The target was a TAL effector repeat-containing protein from Pseudomonas.

Target sequence: MLKVAAHDGGAQALQALLDKGPALRNAGFSLDNLVKVAANIGGAQALQALLDKGPALRQAGFGPDNLVRIAGNNGGKKTLETLLQIHSQLTRGGVSHDEILTLATKQRGASGALQSKLNELTAAGR

Starting minibinder sequence: DEREAMRQALEPFERWADENGVSPDSREILRTLFKQVYERYQRAKDQGLSPETILAAVRRLVRAFQ

The two are predicted to dock like this:
């Protein structure tokens, strides 16, 4: 359940939604999707990360609904960045696309979970 | 007064949301964001929105997501 009333920077989130909305709509994100991202702490930054990182993540096979789930969770900007940086190494180490999404869509600690999985693979020589 | 002015400023948003099937959860979130912007206006003029500015923000939202 989103905690809208506890949202810090609500004006910044609304401004980001208004300023970046047309570009994000053209990138395939619906208003309902973008409102979910805006509603969380750091929502303005997460909206920018969707704009900046979304094309590369889409090319890597992460669909818009999944990107919204990632961006809308706590630390969504950081998780999108981590996913872009390491998804190839996870795949080469045998982590399925579904497991990567499960880790990336954790409501808290998703960036750390992705990195821990990579560390586990590295330690095992994979 | 201020509550009624806010309600009137949001009326076009509510009508647009109805016409476009905006989910109830998204409507509640957007109302809260507009309210938070209005509250900031009361603390700092150059960062806040008046009821007229809220109507303009609603119009921008409508254009962005038509």
């Amino acid at each position: 359940m989103l905690k809208v009333a506890a949202h810090d920077g609500g004006a910044q989130a609304l401004q980001a939604l208004l300023d970046k909305g047309p570009a994000l709509r053209n990138a395939g994100f619906s208003l309902d999707n973008l409102v979910k991202v805006a509603a969380n702490i750091g929502g303005a930054q997460a909206l920018q990360a969707l704009l900046d990182k979304g094309p590369a993540l889409r090319q890597a096979g992460f669909g818009p609904d999944n990107l919204v789930r990632i961006a809308g969770n706590n630390g969504g900007k950081k998780t999108l960045e981590t996913l872009l940086q390491i998804h190839s190494q996870l795949t080469r180490g045998g982590v399925s696309h579904d497991e990567i999404l499960t880790l990336a869509t954790k409501q808290r600690g998703a960036s750390g979970a992705l990195q821990s999985k990579l560390n586990e693979l590295t330690a095992a020589g994979r | 007064d201020e509550r009624e002015a806010m309600r009137q400023a949001l009326e076009p948003f509510e009508r647009w949301a109805d016409e476009n099937g905006v989910s109830p959860d998204s409507r509640e979130i957007l109302r809260t964001l507009f309210k938070q912007v209005y509250e900031r206006y009361q603390r700092a003029k150059d960062q806040g929105l008046s009821p007229e500015t809220i109507l303009a923000a609603v119009r921008r939202l409508v254009r962005a997501f038509q």

All structures and binding effects described here were computed, not measured.

The first candidate combined S23Y and R60W, and when it was set against the starting design, its predicted binding was inferior. The swaps put large aromatic side chains in a binder loop and in helix 3. Neither design could be placed reliably on the target, so there were no contacts to explain the difference. The starting design stayed.

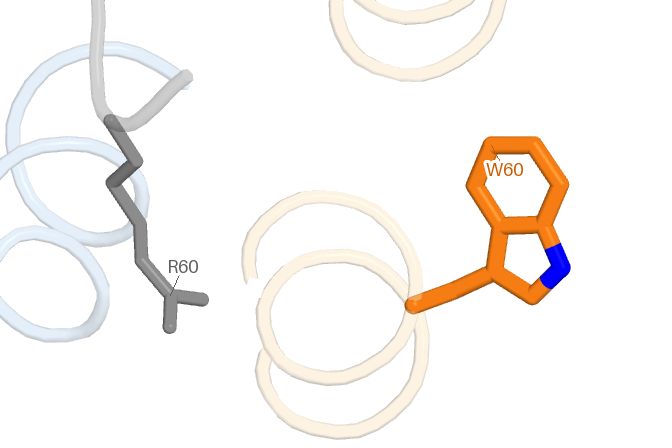
R60W with the old binder laid onto the new pose, the old side chain in gray and the new in orange; target residues are blue in close-ups, but none is near enough to draw here. Only one of the repeated predictions is pictured each time, with dashes for its possible hydrogen bonds; the text goes by what most predictions agree on, which may be fewer bonds.

With V37L and Q47R, the modelled binding became tighter. The binder now had a defined position, with Leu37 in helix 2 resting against the target's Leu14, while Arg47, in a loop, made no lasting contact. Leucine reaches farther than valine and may have filled a hydrophobic gap, though neither swap was tested alone. Both were kept in the best design so far.

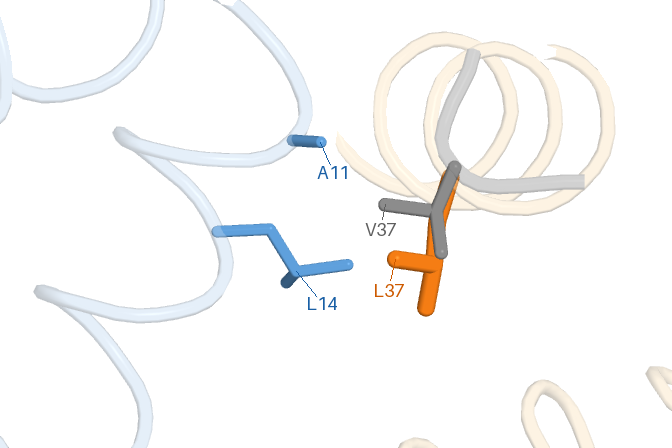
V37L beside the target's Ala11 and Leu14.

S23R with R43N was predicted to be highly detrimental relative to the best design so far. The binder's loop residue Ser23 had hydrogen-bonded to the target's Asp32. In helix 2, Arg43 had formed a salt bridge with the target's Asp8 and had both leaned on and hydrogen-bonded to His7. Asparagine is short and uncharged, and arginine is much bulkier than serine, so either polar attachment could have suffered. The candidate had no dependable placement and was dropped.

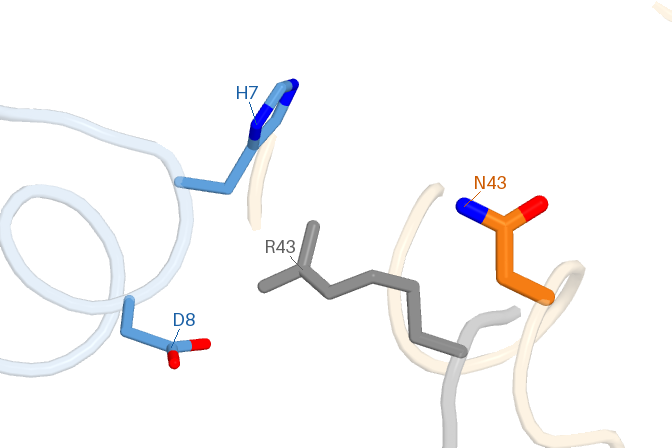
R43N laid onto the earlier design's pose, with the target's His7 and Asp8.

Next came L61I, which hurt predicted binding. At this helix 3 position, both leucine and isoleucine lay against the target's Leu18, but elsewhere the binder's Arg40 lost its contact with the target's Ala11. Isoleucine branches closer to the backbone, which suggested that shape mattered here as well as hydrophobicity. Leu61 stayed.

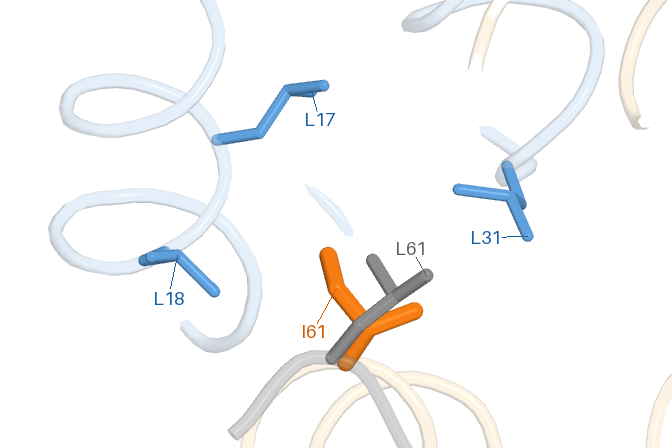
L61I among the target's Leu17, Leu18 and Leu31.

F34Y rendered the binder less potent in the predictions. Phe34, in helix 2, had rested on the target's Leu14, whereas tyrosine only grazed it, and the binder shifted. Its Leu37, Ala57 and Val58 gained contacts with the target's Ala11, Leu18 and Leu14, respectively, while its Trp16, Ser26 and Arg40 lost their packing against Leu31, Val35 and Ala11. The added hydroxyl may have been awkward beside so nonpolar a surface, and the swap was not kept.

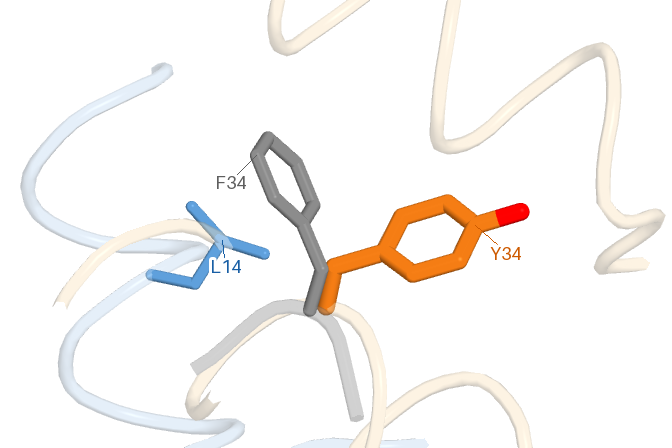
F34Y next to the target's Leu14.

Against the best design so far, the A64F candidate lost on predicted affinity. Ala64, near the end of helix 3, had sat against the target's Pro22, and with phenylalanine there the binding arrangement became uncertain. A spot that suited a methyl group probably had little room for a ring.

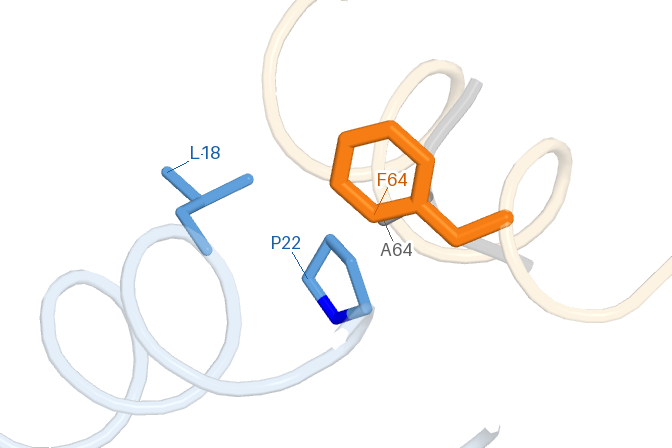
A64F with the target's Leu18 and Pro22.

When V22A with L33S was compared with the best design so far, its computed binding was far inferior. The binder's loop residue Val22 had touched the target's Leu31, and Leu33 in helix 2 had covered the target's Gly10 and Leu14. After the swaps, no reliable complex emerged. Both removed hydrophobic surface, and serine also brought a polar group to a greasy patch, but their effects could not be separated.

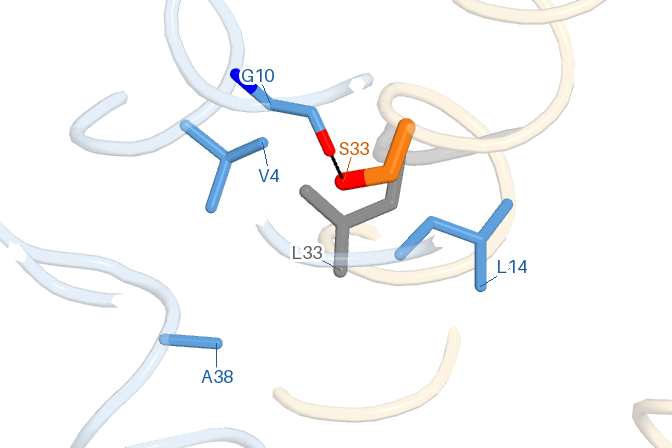
L33S amid the target's Val4, Gly10, Leu14 and Ala38.

Introducing V22A with F65I gave much looser modelled binding. Phe65, at the end of helix 3, had nestled among the target's Leu17, Gly21, Leu31 and Leu34, and this candidate had no settled place on the target. Isoleucine probably could not fill the space of the broad aromatic ring, although trimming the binder's Val22 away from the target's Leu31 may also have contributed.

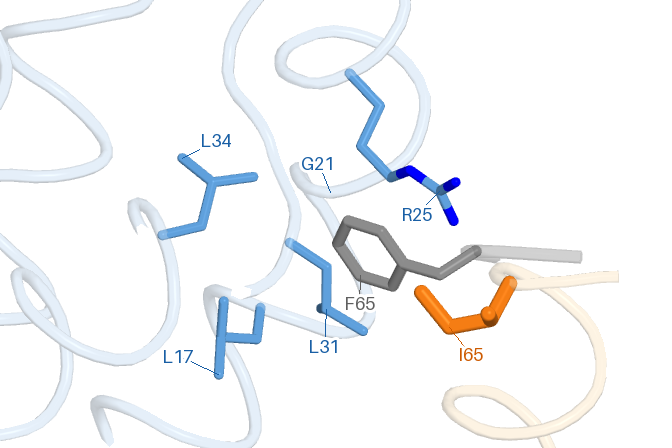
F65I among the target's Leu17, Gly21, Arg25, Leu31 and Leu34.

Q36I with A57P was expected to be strongly detrimental to binding. Gln36 in helix 2 had hydrogen-bonded to the backbone of the target's Ala5, and Ala57 in helix 3 had just brushed the target's Leu18. With both replaced, the binder's position was unclear. Proline tends to disrupt a helix, and isoleucine puts bulk close to the backbone, so either could have been responsible.

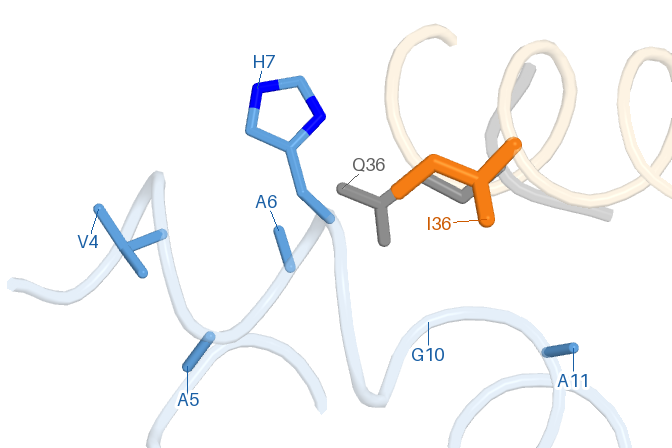
Q36I near the target's Val4, Ala5, Ala6, His7, Gly10 and Ala11.

Then came Q36A, which helped predicted binding. The binder gave up the hydrogen bond from Gln36 to the target's Ala5 backbone, and the new alanine fitted against the target's Gly10. Glycine has no side chain, so a small partner may have let the helices sit snugly together, and alanine also favors helix formation. The result suggested that losing this hydrogen bond had not by itself sunk the previous candidate. Q36A joined V37L and Q47R in the best design so far.

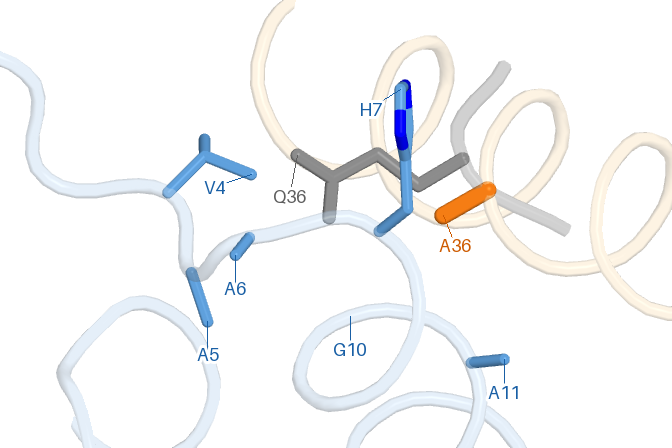
Q36A near the target's Val4, Ala5, Ala6, His7, Gly10 and Ala11.

L61Y made the binder far less potent, as computed. Leu61 had pressed against the target's Leu18, but the tyrosine version could not be positioned with any certainty. A large ring tipped with a hydroxyl probably fitted poorly among the target's leucines. Together with L61I, this pointed to a preference for leucine's particular shape.

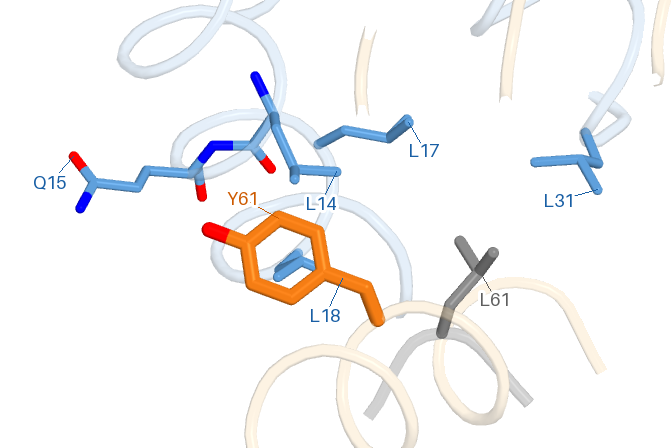
L61Y laid onto the earlier design's pose, with the target's Leu14, Gln15, Leu17, Leu18 and Leu31.

The candidate carrying E28R and A64L lost heavily to the best design so far on predicted affinity. Position 28 in helix 2 had no persistent target contact with either charge. Leu64 met the target's Pro22 as alanine had, but the neighboring binder residue Phe65 lost touch with the target's Gly21. The larger side chain may have nudged the end of helix 3, though an effect of the charge reversal could not be excluded.

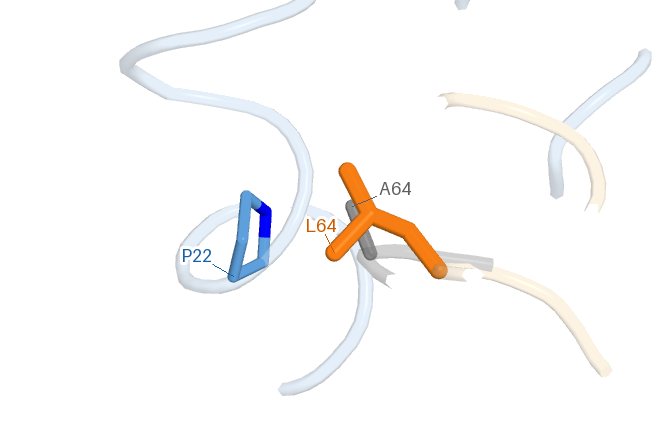
A64L beside the target's Pro22.

Set against the best design so far, M6V with A64L showed far inferior modelled binding. Position 6 in helix 1 held no stable contact before or after. Leu64 now touched the target's Gly21, Pro22 and Arg25 and made a backbone hydrogen bond to Arg25, but the binder moved. Its Leu61 and Phe65 picked up the target's Leu17 and Ser30, while its Trp16 and Val22 left the target's Leu31 and its Leu33 left Leu14. The local gains seemed to come at the cost of the wider fit.

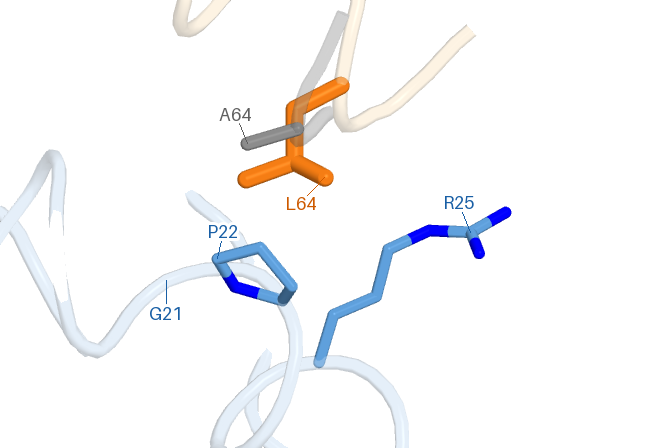
A64L with the target's Gly21, Pro22 and Arg25.

With T53P and A64L, predicted binding was looser. Neither threonine nor proline at position 53 in helix 3 engaged the target consistently. Leu64 lay against the target's Gly21 and Pro22, with a backbone hydrogen bond to Arg25, and the binder's Phe65 again lost Gly21. A64L was never tested alone, but these pairings and A64F together suggested that the position was better left small. Ala64 stayed.

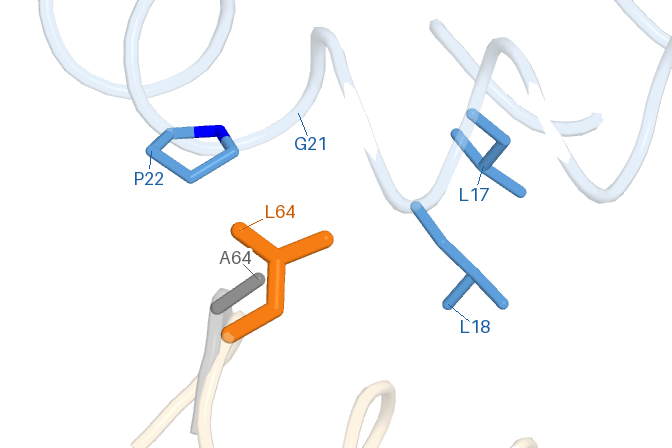
A64L with the target's Leu17, Leu18, Gly21 and Pro22.

R31S with Q66N was predicted to be highly beneficial relative to the best design so far. The swapped residues' own contacts did not explain why: position 31 in helix 2 had no regular partner in either form, and the terminal residue 66 only skimmed the target's Arg25 before and after. Elsewhere, the binder's Ala57, Val58 and Leu61 gained contacts with the target's Leu18, Leu14 and Leu17, respectively, while its Trp16 and Val22 released Leu31 and its Phe34 released Leu14. The pair may have indirectly helped helix 3 settle against the target's leucines. Both swaps were carried forward.

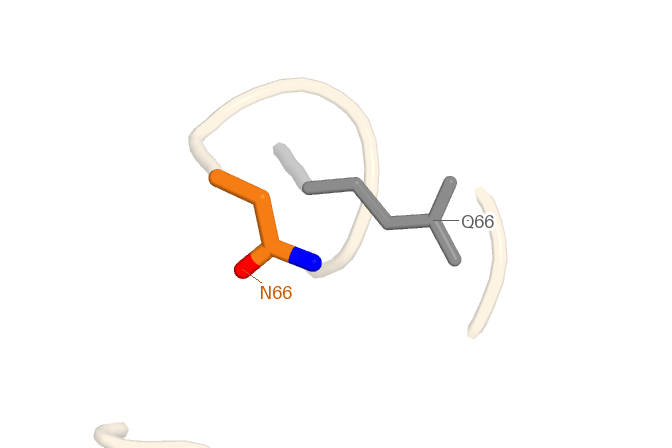
Q66N, with no target residue near enough to draw.

The next swap, S26I, badly hurt computed binding. Ser26, early in helix 2, had hydrogen-bonded to the target's Asp32 while tucked against Val35. Isoleucine has no hydroxyl for that bond and needs more room, either of which might explain why the candidate found no clear binding position. Ser26 stayed.

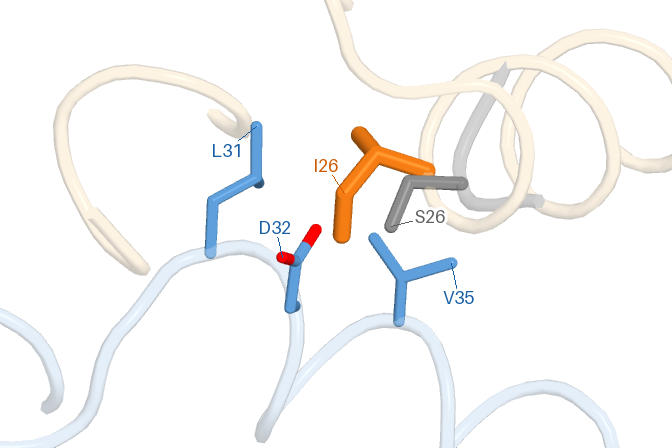
S26I laid onto the earlier design's pose, with the target's Leu31, Asp32 and Val35.

V58F left the binder much less potent in the predictions. Phenylalanine at this helix 3 position still met the target's Leu14, as valine had, but the binder was displaced. Its Ile29 traded the target's Ala39 for Lys36, and its Leu37 and Ala57 gained Gly10 and Leu14. Meanwhile, its Ser26 and Leu33 lost their packing against the target's Val35 and Leu14. The ring probably acted as a wedge that disturbed the fit of helix 2.

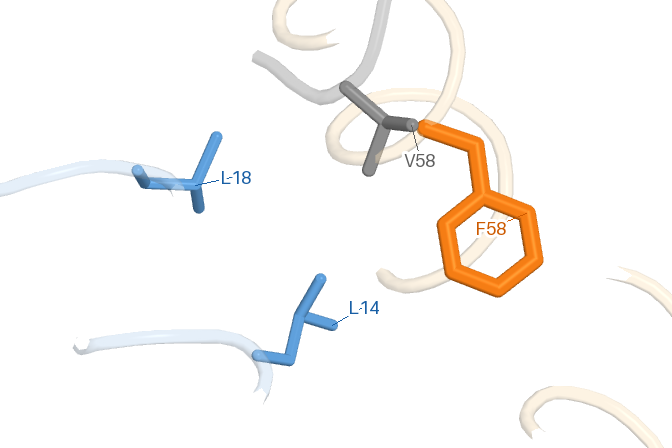
V58F beside the target's Leu14 and Leu18.

The best design overall carried R31S, Q36A, V37L, Q47R and Q66N. Its predicted binding was far better than that of the starting design, and its modelled interface was well defined.

Final sequence: DEREAMRQALEPFERWADENGVSPDSREILSTLFKALYERYQRAKDRGLSPETILAAVRRLVRAFN

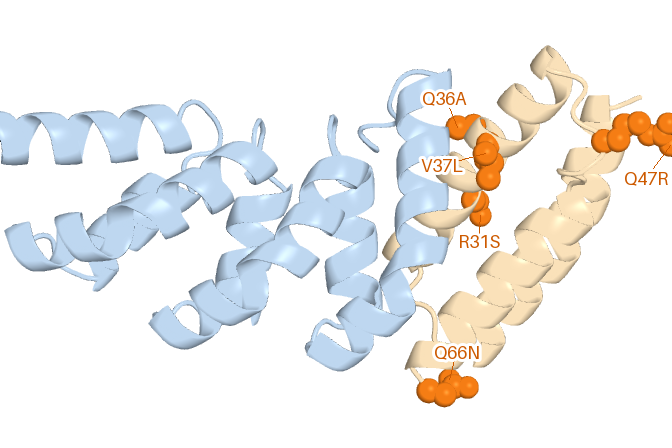
The final complex, with the target in pale blue, the binder in pale orange and the side chains that differ from the start as orange spheres.

The predictions favored a binder that laid two helices closely against a mostly hydrophobic target surface. On helix 2, Leu33 and Leu37 covered the patch formed by the target's Gly10, Ala11 and Leu14, with a small alanine at position 36 against Gly10. The binder's Ile29, Leu30 and Thr32 extended that face toward the target's Leu2, Val35 and Ala39. On helix 3, compact Ala57 and Val58 met the target's Leu18 and Leu14, Leu61 sat among Leu17, Leu18, Gly21 and Leu31, and Val62 also touched Leu31. The binder's aromatic Phe65 lay against the target's Arg25, Ser30, Leu31 and Leu34, next to a small Ala64 with a backbone hydrogen bond to Arg25.

At the edges, the favored design answered the target's acidic residues, with Ser23 and Ser26 hydrogen-bonding to Asp32 and Arg40 forming a salt bridge with Asp8. The predictions disfavored extra bulk at binder positions 26, 58 and 64, isoleucine or tyrosine at 61, and tyrosine at 34. Paired swaps also argued, less directly, against shrinking Val22, Leu33 or Phe65, replacing Ser23 or Arg43, and putting proline in helix 3. Overall, side chains that matched the available space fared better than those that simply offered more hydrophobic surface.